Design review of a nanobody against an antibiotic biosynthesis monooxygenase family protein

The target is a bacterial protein of the antibiotic biosynthesis monooxygenase family.

Target sequence: MASQIYRVDKFIVPAAAQQEFLARVRSTHALLRSLPGCTQELVLEQTSGPGSYNYVTVLGWADLASIEAAKIAARTLHAQTDFHPQEMFNRLGIQADLGNYQALELSV

Starting nanobody, numbered sequentially rather than by an antibody scheme: QLQLVESGGGLVQAGGSMRLSCAASGSFDNYYSGWHRQAPGKQRELVAAILLDETAYDDSVKGRFTISRDNTKNTVYLQMNSLKVEDTAVYYCARGRIVPGGKTYWGQGTQVTVSS

Backbone model:
């Protein structure tokens, strides 16, 4: 079974930025979780531990074609709403670590 | 009331071609359209999608299948060339608007059977 694929984005979001950041996550994820091939959607807030990222978002996808369609859909929504993620990150002091991950099957 | 009507499926020999159509009732702007397939005992998988001017394809169909649309007929097509027995599946059309919380609408499915 290939290949549950995950987009995992990690953020350092200053307290003053949280409301605007979460509003944008909500709208983008509302689109993405409705797309065929989305297998999981999580928005996680850090509660404890020494890590520096206070928010993590996770989107699971059934295959690579579904991720490509999702990227196009997200860009389209953002263009329609005149939203530029990097501008928001720069203006609000948000740091982001964006990545795609493949599930590994590790026995026992 | 968006309704999707698929057509064009059937029996075809390996190496042959077939075109699927997905006509929608009602008008829209700004949506994705996709073709998915499900073979017996397998999960439904994305075959091709078209969003505005951009397309995405499953690697197994690249170079053989082409998704296209005719906005004047509100119809999306899947041209399938060089068909293989492994392409045998029920093919479903999906469409939805690119908005937060948008609905995805599915057709009833059309059987494509590729014989050797």
């Amino acid at each position: 079974m290939a290949s549950q694929i995950y987009r995992v984005d990690k953020f350092i979001v200053p307290a003053a930025a949280q409301q605007e950041f979460l509003a944008r996550v909500r709208s983008t994820h509302a689109l993405l979780r409705s797309l065929p091939g989305c297998t999981q959607e999580l928005v996680l807030e850090q509660t404890s531990g020494p890590g520096s990222y206070n928010y993590v978002t996770v989107l699971g996808w059934a295959d690579l074609a579904s991720i490509e369609a999702a990227k196009i859909a997200a860009r389209t929504l953002h263009a329609q709403t005149d939203f530029h993620p990097q501008e928001m990150f720069n203006r609000l002091g948000i740091q982001a670590d964006l990545g795609n991950y493949q599930a590994l099957e590790l026995s026992v | 009331q968006l309704q999707l009507v698929e057509s064009g499926g059937g029996l075809v020999q390996a190496g042959g071609s077939m075109r699927l159509s997905c006509a929608a009732s009602g008008s829209f702007d700004n949506y994705y359209s996709g073709w998915h397939r499900q073979a017996p005992g397998k999960q439904r998988e994305l075959v091709a999608a078209i969003l505005l001017d951009e397309t995405a394809y499953d690697d197994s169909v690249k170079g053989r299948f082409t998704i296209s649309r005719d906005n004047t007929k509100n119809t999306v097509y899947l041209q399938m060339n060089s068909l293989k027995v492994e392409d045998t599946a029920v093919y479903y059309c999906a469409r939805g608007r690119i908005v937060p919380g948008g609905k995805t609408y599915w057709g009833q499915g059309t059987q494509v059977t590729v014989s050797s």

All structures and outcomes here are computed predictions, and none has been measured in a lab.

The first variant is Gly102Ala, at a CDR3 glycine whose backbone hydrogen-bonds to target Ser34. In terms of predicted binding, it is an improvement over the starting nanobody and becomes the working design. Alanine keeps the bond, while binder Leu46 gains a backbone hydrogen bond to target Asp63 and binder Tyr32 leaves target Leu35. The methyl group may help by restricting the loop's motion.

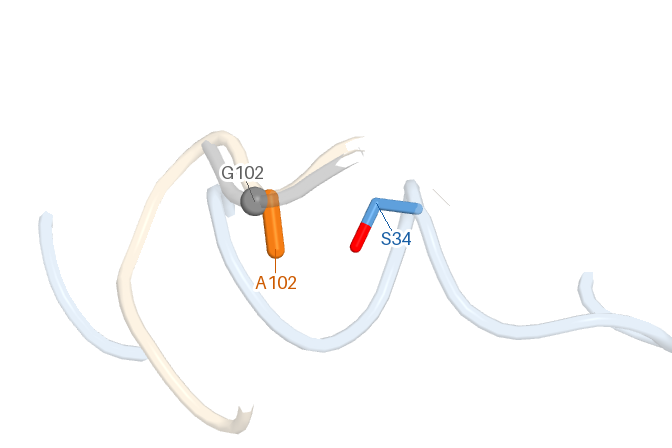
Gly102Ala beside target Ser34, with the old residue in gray, the new one in orange and the target in blue. The close-ups each come from a single predicted structure, whose polar contacts are dashed; the text goes by what most predictions agree on, which may be fewer bonds.

Gly96Val replaces a CDR3 glycine that has no steady contact with the target. The prediction is that it enhances binding, and it is carried forward. Val96 packs against target Leu35, as binder Tyr32 does once more, probably filling out a hydrophobic patch. Among other shifts, binder Leu46 loses its bond to target Asp63, which now lies near the like-charged binder Asp58.

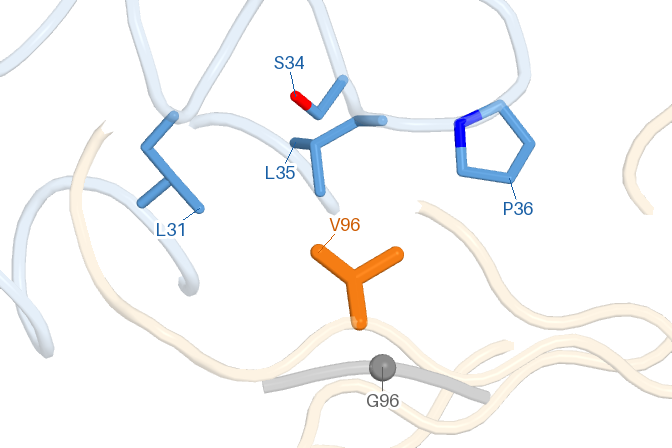
Gly96Val with target Leu31, Ser34, Leu35 and Pro36.

Thr104Asn changes a CDR3 residue that hydrogen-bonds to the backbone of target Ser34 and rests on Pro36 nearby. After this mutation, the binder is predicted to hold on about as tightly as the working design, so threonine stays. Asparagine keeps the bond but gives up the packing, which apparently matters little.

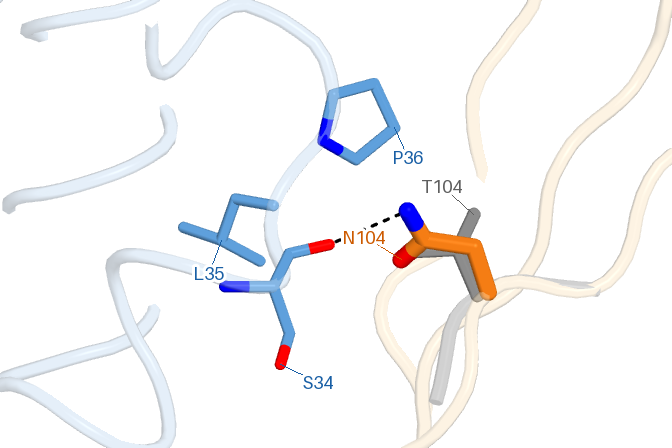
Thr104Asn with target Ser34, Leu35 and Pro36.

Pro100Ile replaces the CDR3 proline lying against target Ser27 and Leu77. For modelled binding, it is a large step backward from the working design. Isoleucine keeps only the Ser27 contact, and the backbone hydrogen bond between binder Gly101 and target Ala30 disappears. The proline ring probably holds the loop in the shape that bond requires.

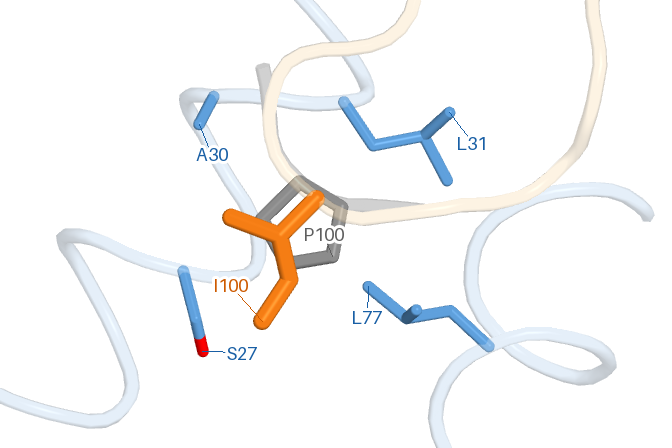
Pro100Ile with target Ser27, Ala30, Leu31 and Leu77.

Ala56Lys alters CDR2 where alanine sits against target Glu68 and Ala69. The computed result is sharply reduced binding. Lysine lies along target Glu68 and Ile72 but forms no salt bridge. A long, charged side chain seems a poor fit so close to this helix, even beside an acidic residue.

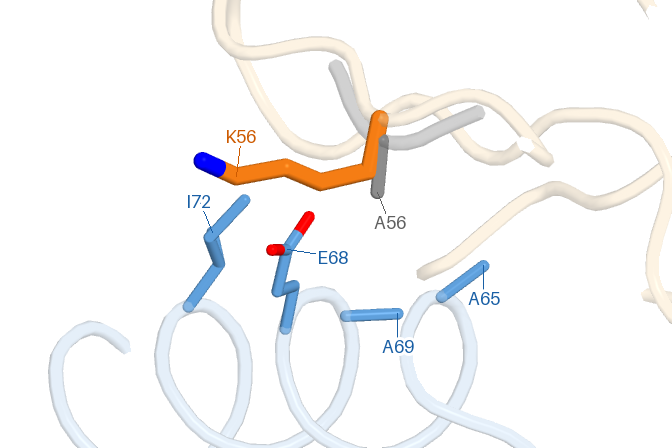
Ala56Lys with target Ala65, Glu68, Ala69 and Ile72.

Phe28Val changes a CDR1 residue with no lasting target contact. The binder is now expected to hold the target more tightly, and the mutation joins Gly102Ala and Gly96Val in the working design. Valine makes no steady contact either, so the contacts do not explain the gain.

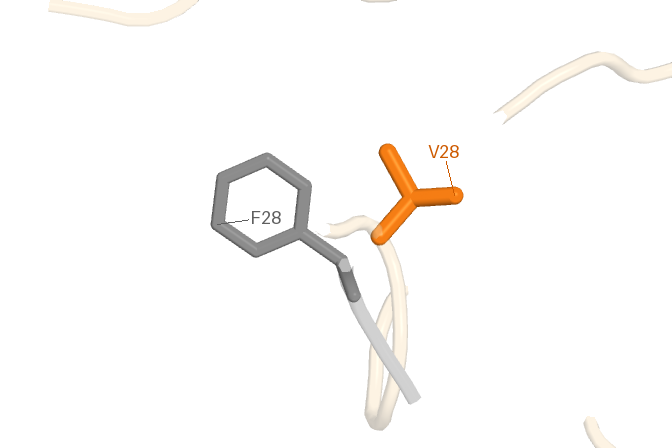
Phe28Val, with no target residue close enough to be drawn.

Pro100His returns to the proline that touches target Ser27 and Leu77. In predicted binding, it falls far behind the working design. Histidine finds no stable partner, and binder Gly101 again loses its bond to target Ala30. Two very different replacements break the same bond, which supports a structural role for proline.

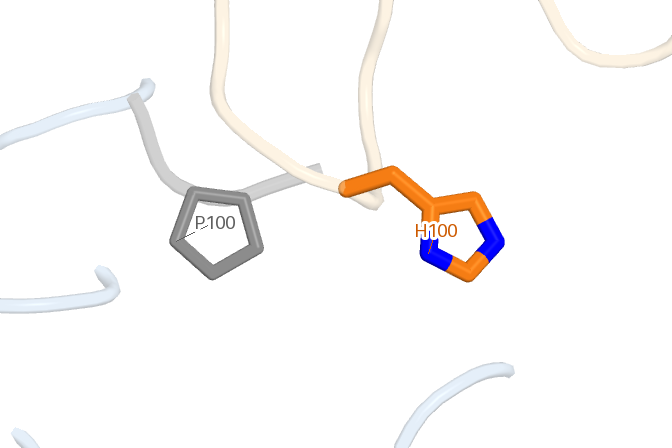
Pro100His, with the old binder laid onto the new pose and no target residue near enough to draw.

Thr104Pro removes the hydroxyl-bearing side chain next to target Ser34 and Pro36. It leaves predicted binding essentially unchanged and is not adopted. Proline only grazes target Ser34, with neither the hydrogen bond nor the packing, so both look dispensable here.

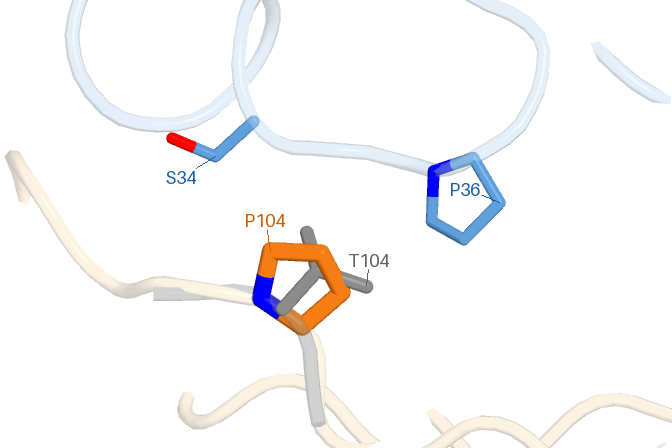
Thr104Pro with target Ser34 and Pro36.

Val99Trp enlarges a CDR3 residue that just brushes target Leu31 and Leu77. The modelled binder holds on much more loosely than the working design. Tryptophan packs against target Leu77 and Thr81, but binder Pro100 loses its contacts and binder Asn30 loses its hydrogen bond to target Gln80. The large ring appears to make room for itself at its neighbor's expense.

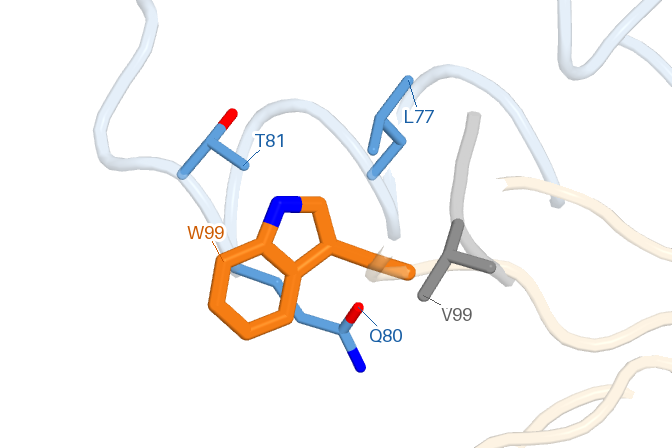
Val99Trp with target Leu77, Gln80 and Thr81.

Val96Gly restores the original glycine where valine now meets target Leu35. For computed binding, this is a major setback. Neither position 96 nor binder Tyr32 stays packed on that leucine, which strengthens the inference that valine holds this hydrophobic patch together.

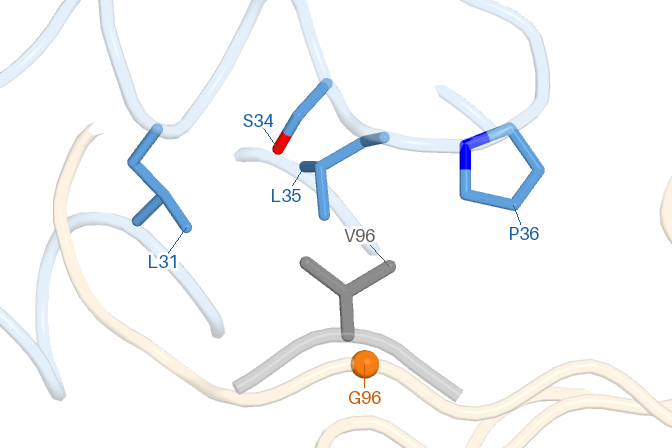
Val96Gly with target Leu31, Ser34, Leu35 and Pro36.

Gly101Ala adds a methyl group to the CDR3 residue bonded, backbone to backbone, to target Ala30. The prediction is a steep drop in binding. That bond goes, along with the contacts of binder Asn30, Ile98 and Pro100 with target Gln80, Ala73 and Ser27, respectively. The turn may need backbone angles or a close approach that only glycine allows.

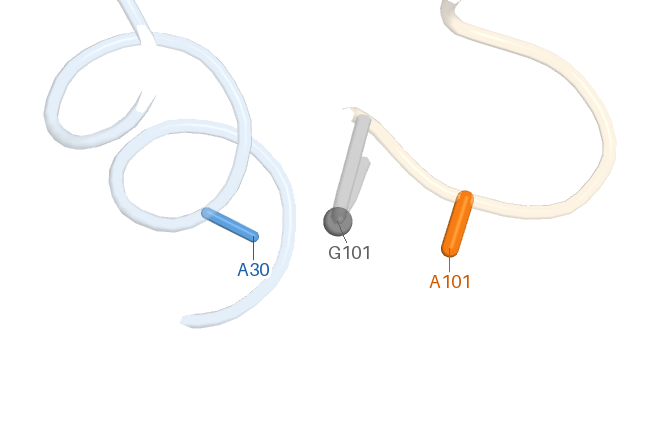
Gly101Ala beside target Ala30.

Ala102Tyr puts an aromatic ring on the residue whose backbone bonds to target Ser34. The binder's expected grip is far looser than that of the working design. Tyrosine lies against target Ala30 and Leu31, but the bond is lost and binder Ile98 comes away from target Leu31 and Ala73. The ring probably pushes the loop out of its seat.

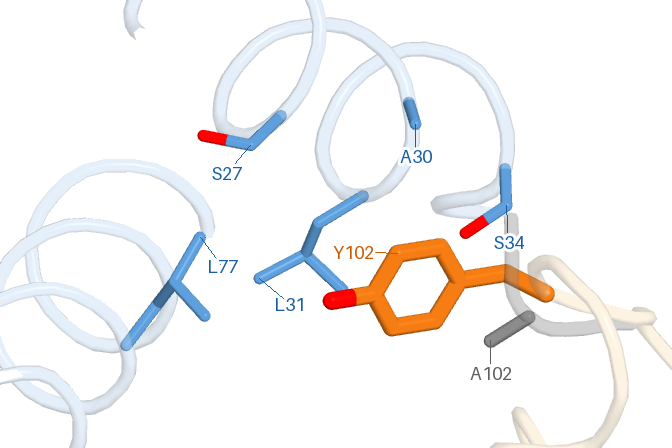
Ala102Tyr with target Ser27, Ala30, Leu31, Ser34 and Leu77.

Thr104Tyr exchanges the threonine contacting target Ser34 and Pro36 for an aromatic residue. In terms of predicted binding, it is a step backward. Yet tyrosine hydrogen-bonds to the backbone of target Ser34 and Leu35 and packs against both, as well as Pro36. These contacts do not explain the loss, though accommodating the ring may carry a cost.

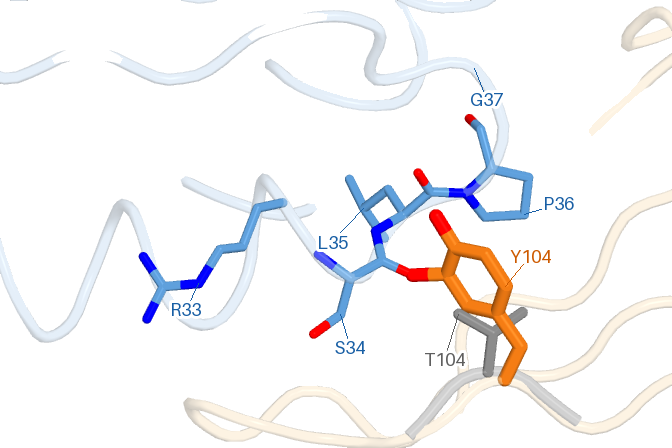
Thr104Tyr with target Arg33 through Gly37.

Ala102Val brings a branched side chain to the position bonded to target Ser34. It is computed to reduce binding greatly. That bond survives, but those from binder Gly101 to target Ala30 and binder Asn30 to target Gln80 do not. Taken with the tyrosine variant, this suggests room for a methyl group and little more.

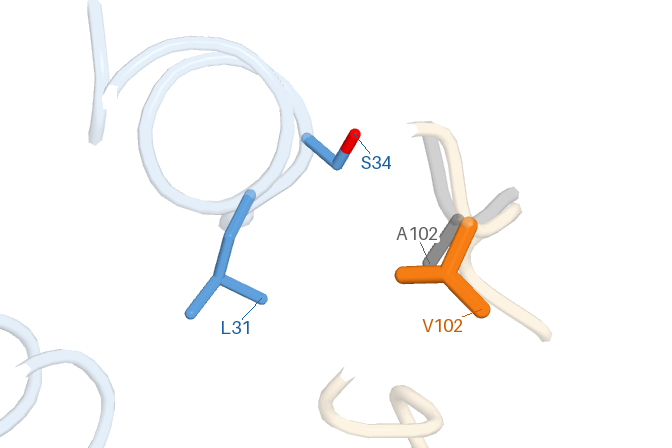
Ala102Val with target Leu31 and Ser34.

Gly101Glu places an acidic side chain where the binder backbone meets that of target Ala30. The binder is predicted to hold on far more loosely than the working design. Glutamate makes no steady contact, and the same interactions vanish as with alanine. The likely cause is therefore the loss of glycine more than the added charge.

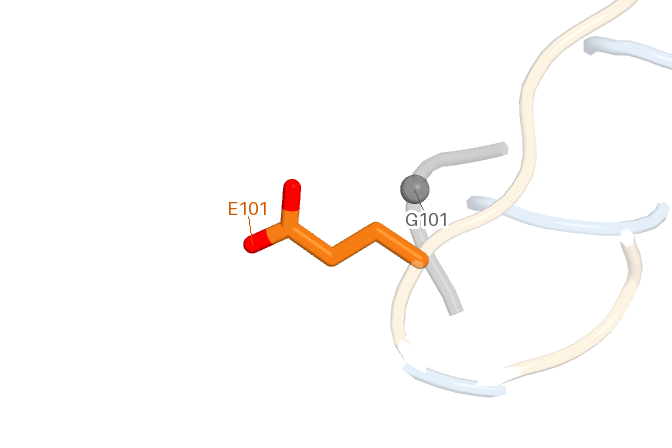
Gly101Glu, with the old binder laid onto the new pose and no target residue within drawing range.

Ala94Leu enlarges a residue at the base of CDR3 that lightly touches target Pro36. For modelled binding, it is a large loss. Leucine packs on that proline, but binder Tyr32 no longer does, and binder Leu51 leaves target Ala73. It seems to crowd a site that is already occupied.

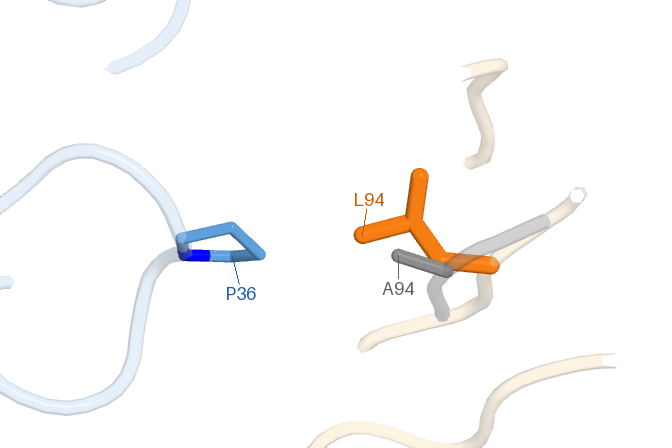
Ala94Leu beside target Pro36.

Thr104His again replaces the threonine that bonds to target Ser34 and touches Pro36. The prediction is reduced binding. Histidine keeps the bond and loses the proline contact, which binder Val96 picks up. Asparagine loses that contact without penalty, so the aromatic ring is the likelier problem, as with tyrosine.

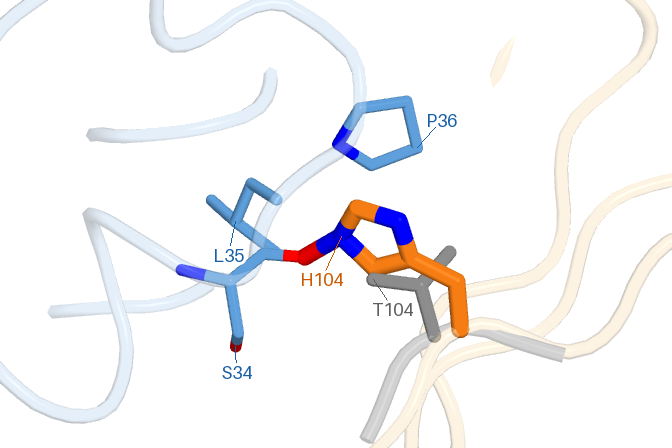
Thr104His with target Ser34, Leu35 and Pro36.

Ile98Tyr changes the CDR3 residue nestled among target Leu31, Ala73, Thr76 and Leu77. The expected hold on the target is much weaker than the working design's. Tyrosine reaches only target Thr76 and Gln80, and binder Leu52 also moves against Thr76. The longer, more polar side chain probably cannot enter the hydrophobic pocket between the helices.

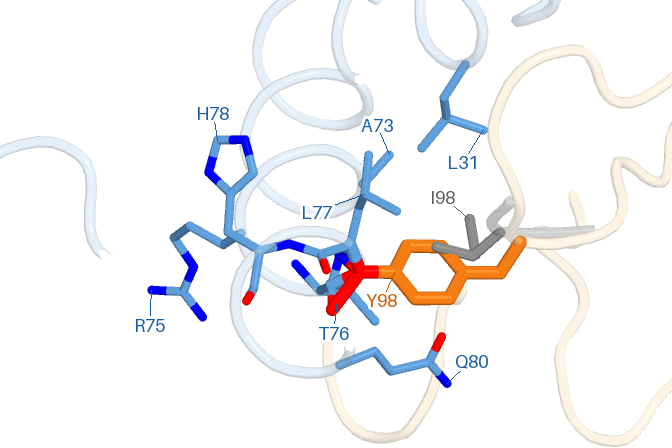
Ile98Tyr with target residues including Leu31, Ala73, Thr76, Leu77 and Gln80.

The best design overall is Phe28Val/Gly96Val/Gly102Ala. It is predicted to bind far better than the starting nanobody, and its interface is modelled with confidence.

Final sequence: QLQLVESGGGLVQAGGSMRLSCAASGSVDNYYSGWHRQAPGKQRELVAAILLDETAYDDSVKGRFTISRDNTKNTVYLQMNSLKVEDTAVYYCARVRIVPGAKTYWGQGTQVTVSS

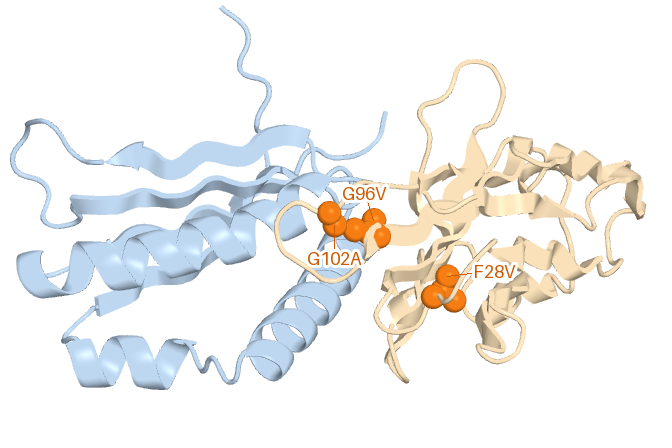
The final complex, with the target in pale blue, the binder in pale orange and the side chains of Phe28Val/Gly96Val/Gly102Ala as orange spheres.

The predictions favor a binder whose CDR3 fits closely against the target's helices and the adjoining loop. They prefer aliphatic side chains at binder Ile98, in the pocket around target Leu31 and Leu77, and at binder Val96, on target Leu35. The binder's turn does best with a rigid Pro100, a bare Gly101 and a small Ala102, which together appear to position its backbone for hydrogen bonds to target Ala30 and Ser34.

Outside CDR3, alanine is favored over lysine at binder position 56, and valine over phenylalanine at 28, the latter for no evident reason. The final model also has binder Tyr32, His36 and Trp106 around target Pro36, binder Leu51 on the helix bearing target Ile72, a salt bridge from binder Glu54 to target Arg75, and a hydrogen bond from binder Asn30 to target Gln80. No variant tests these directly.

Above all, the predictions argue against extra bulk where the fit is already close, at binder positions 56, 94 and 98 through 102. Position 104 accepts threonine, asparagine or proline, but fares worse with the aromatic residues tried. Larger side chains often gain contacts of their own while predicted binding falls, so each is best judged by what its neighbors lose as well.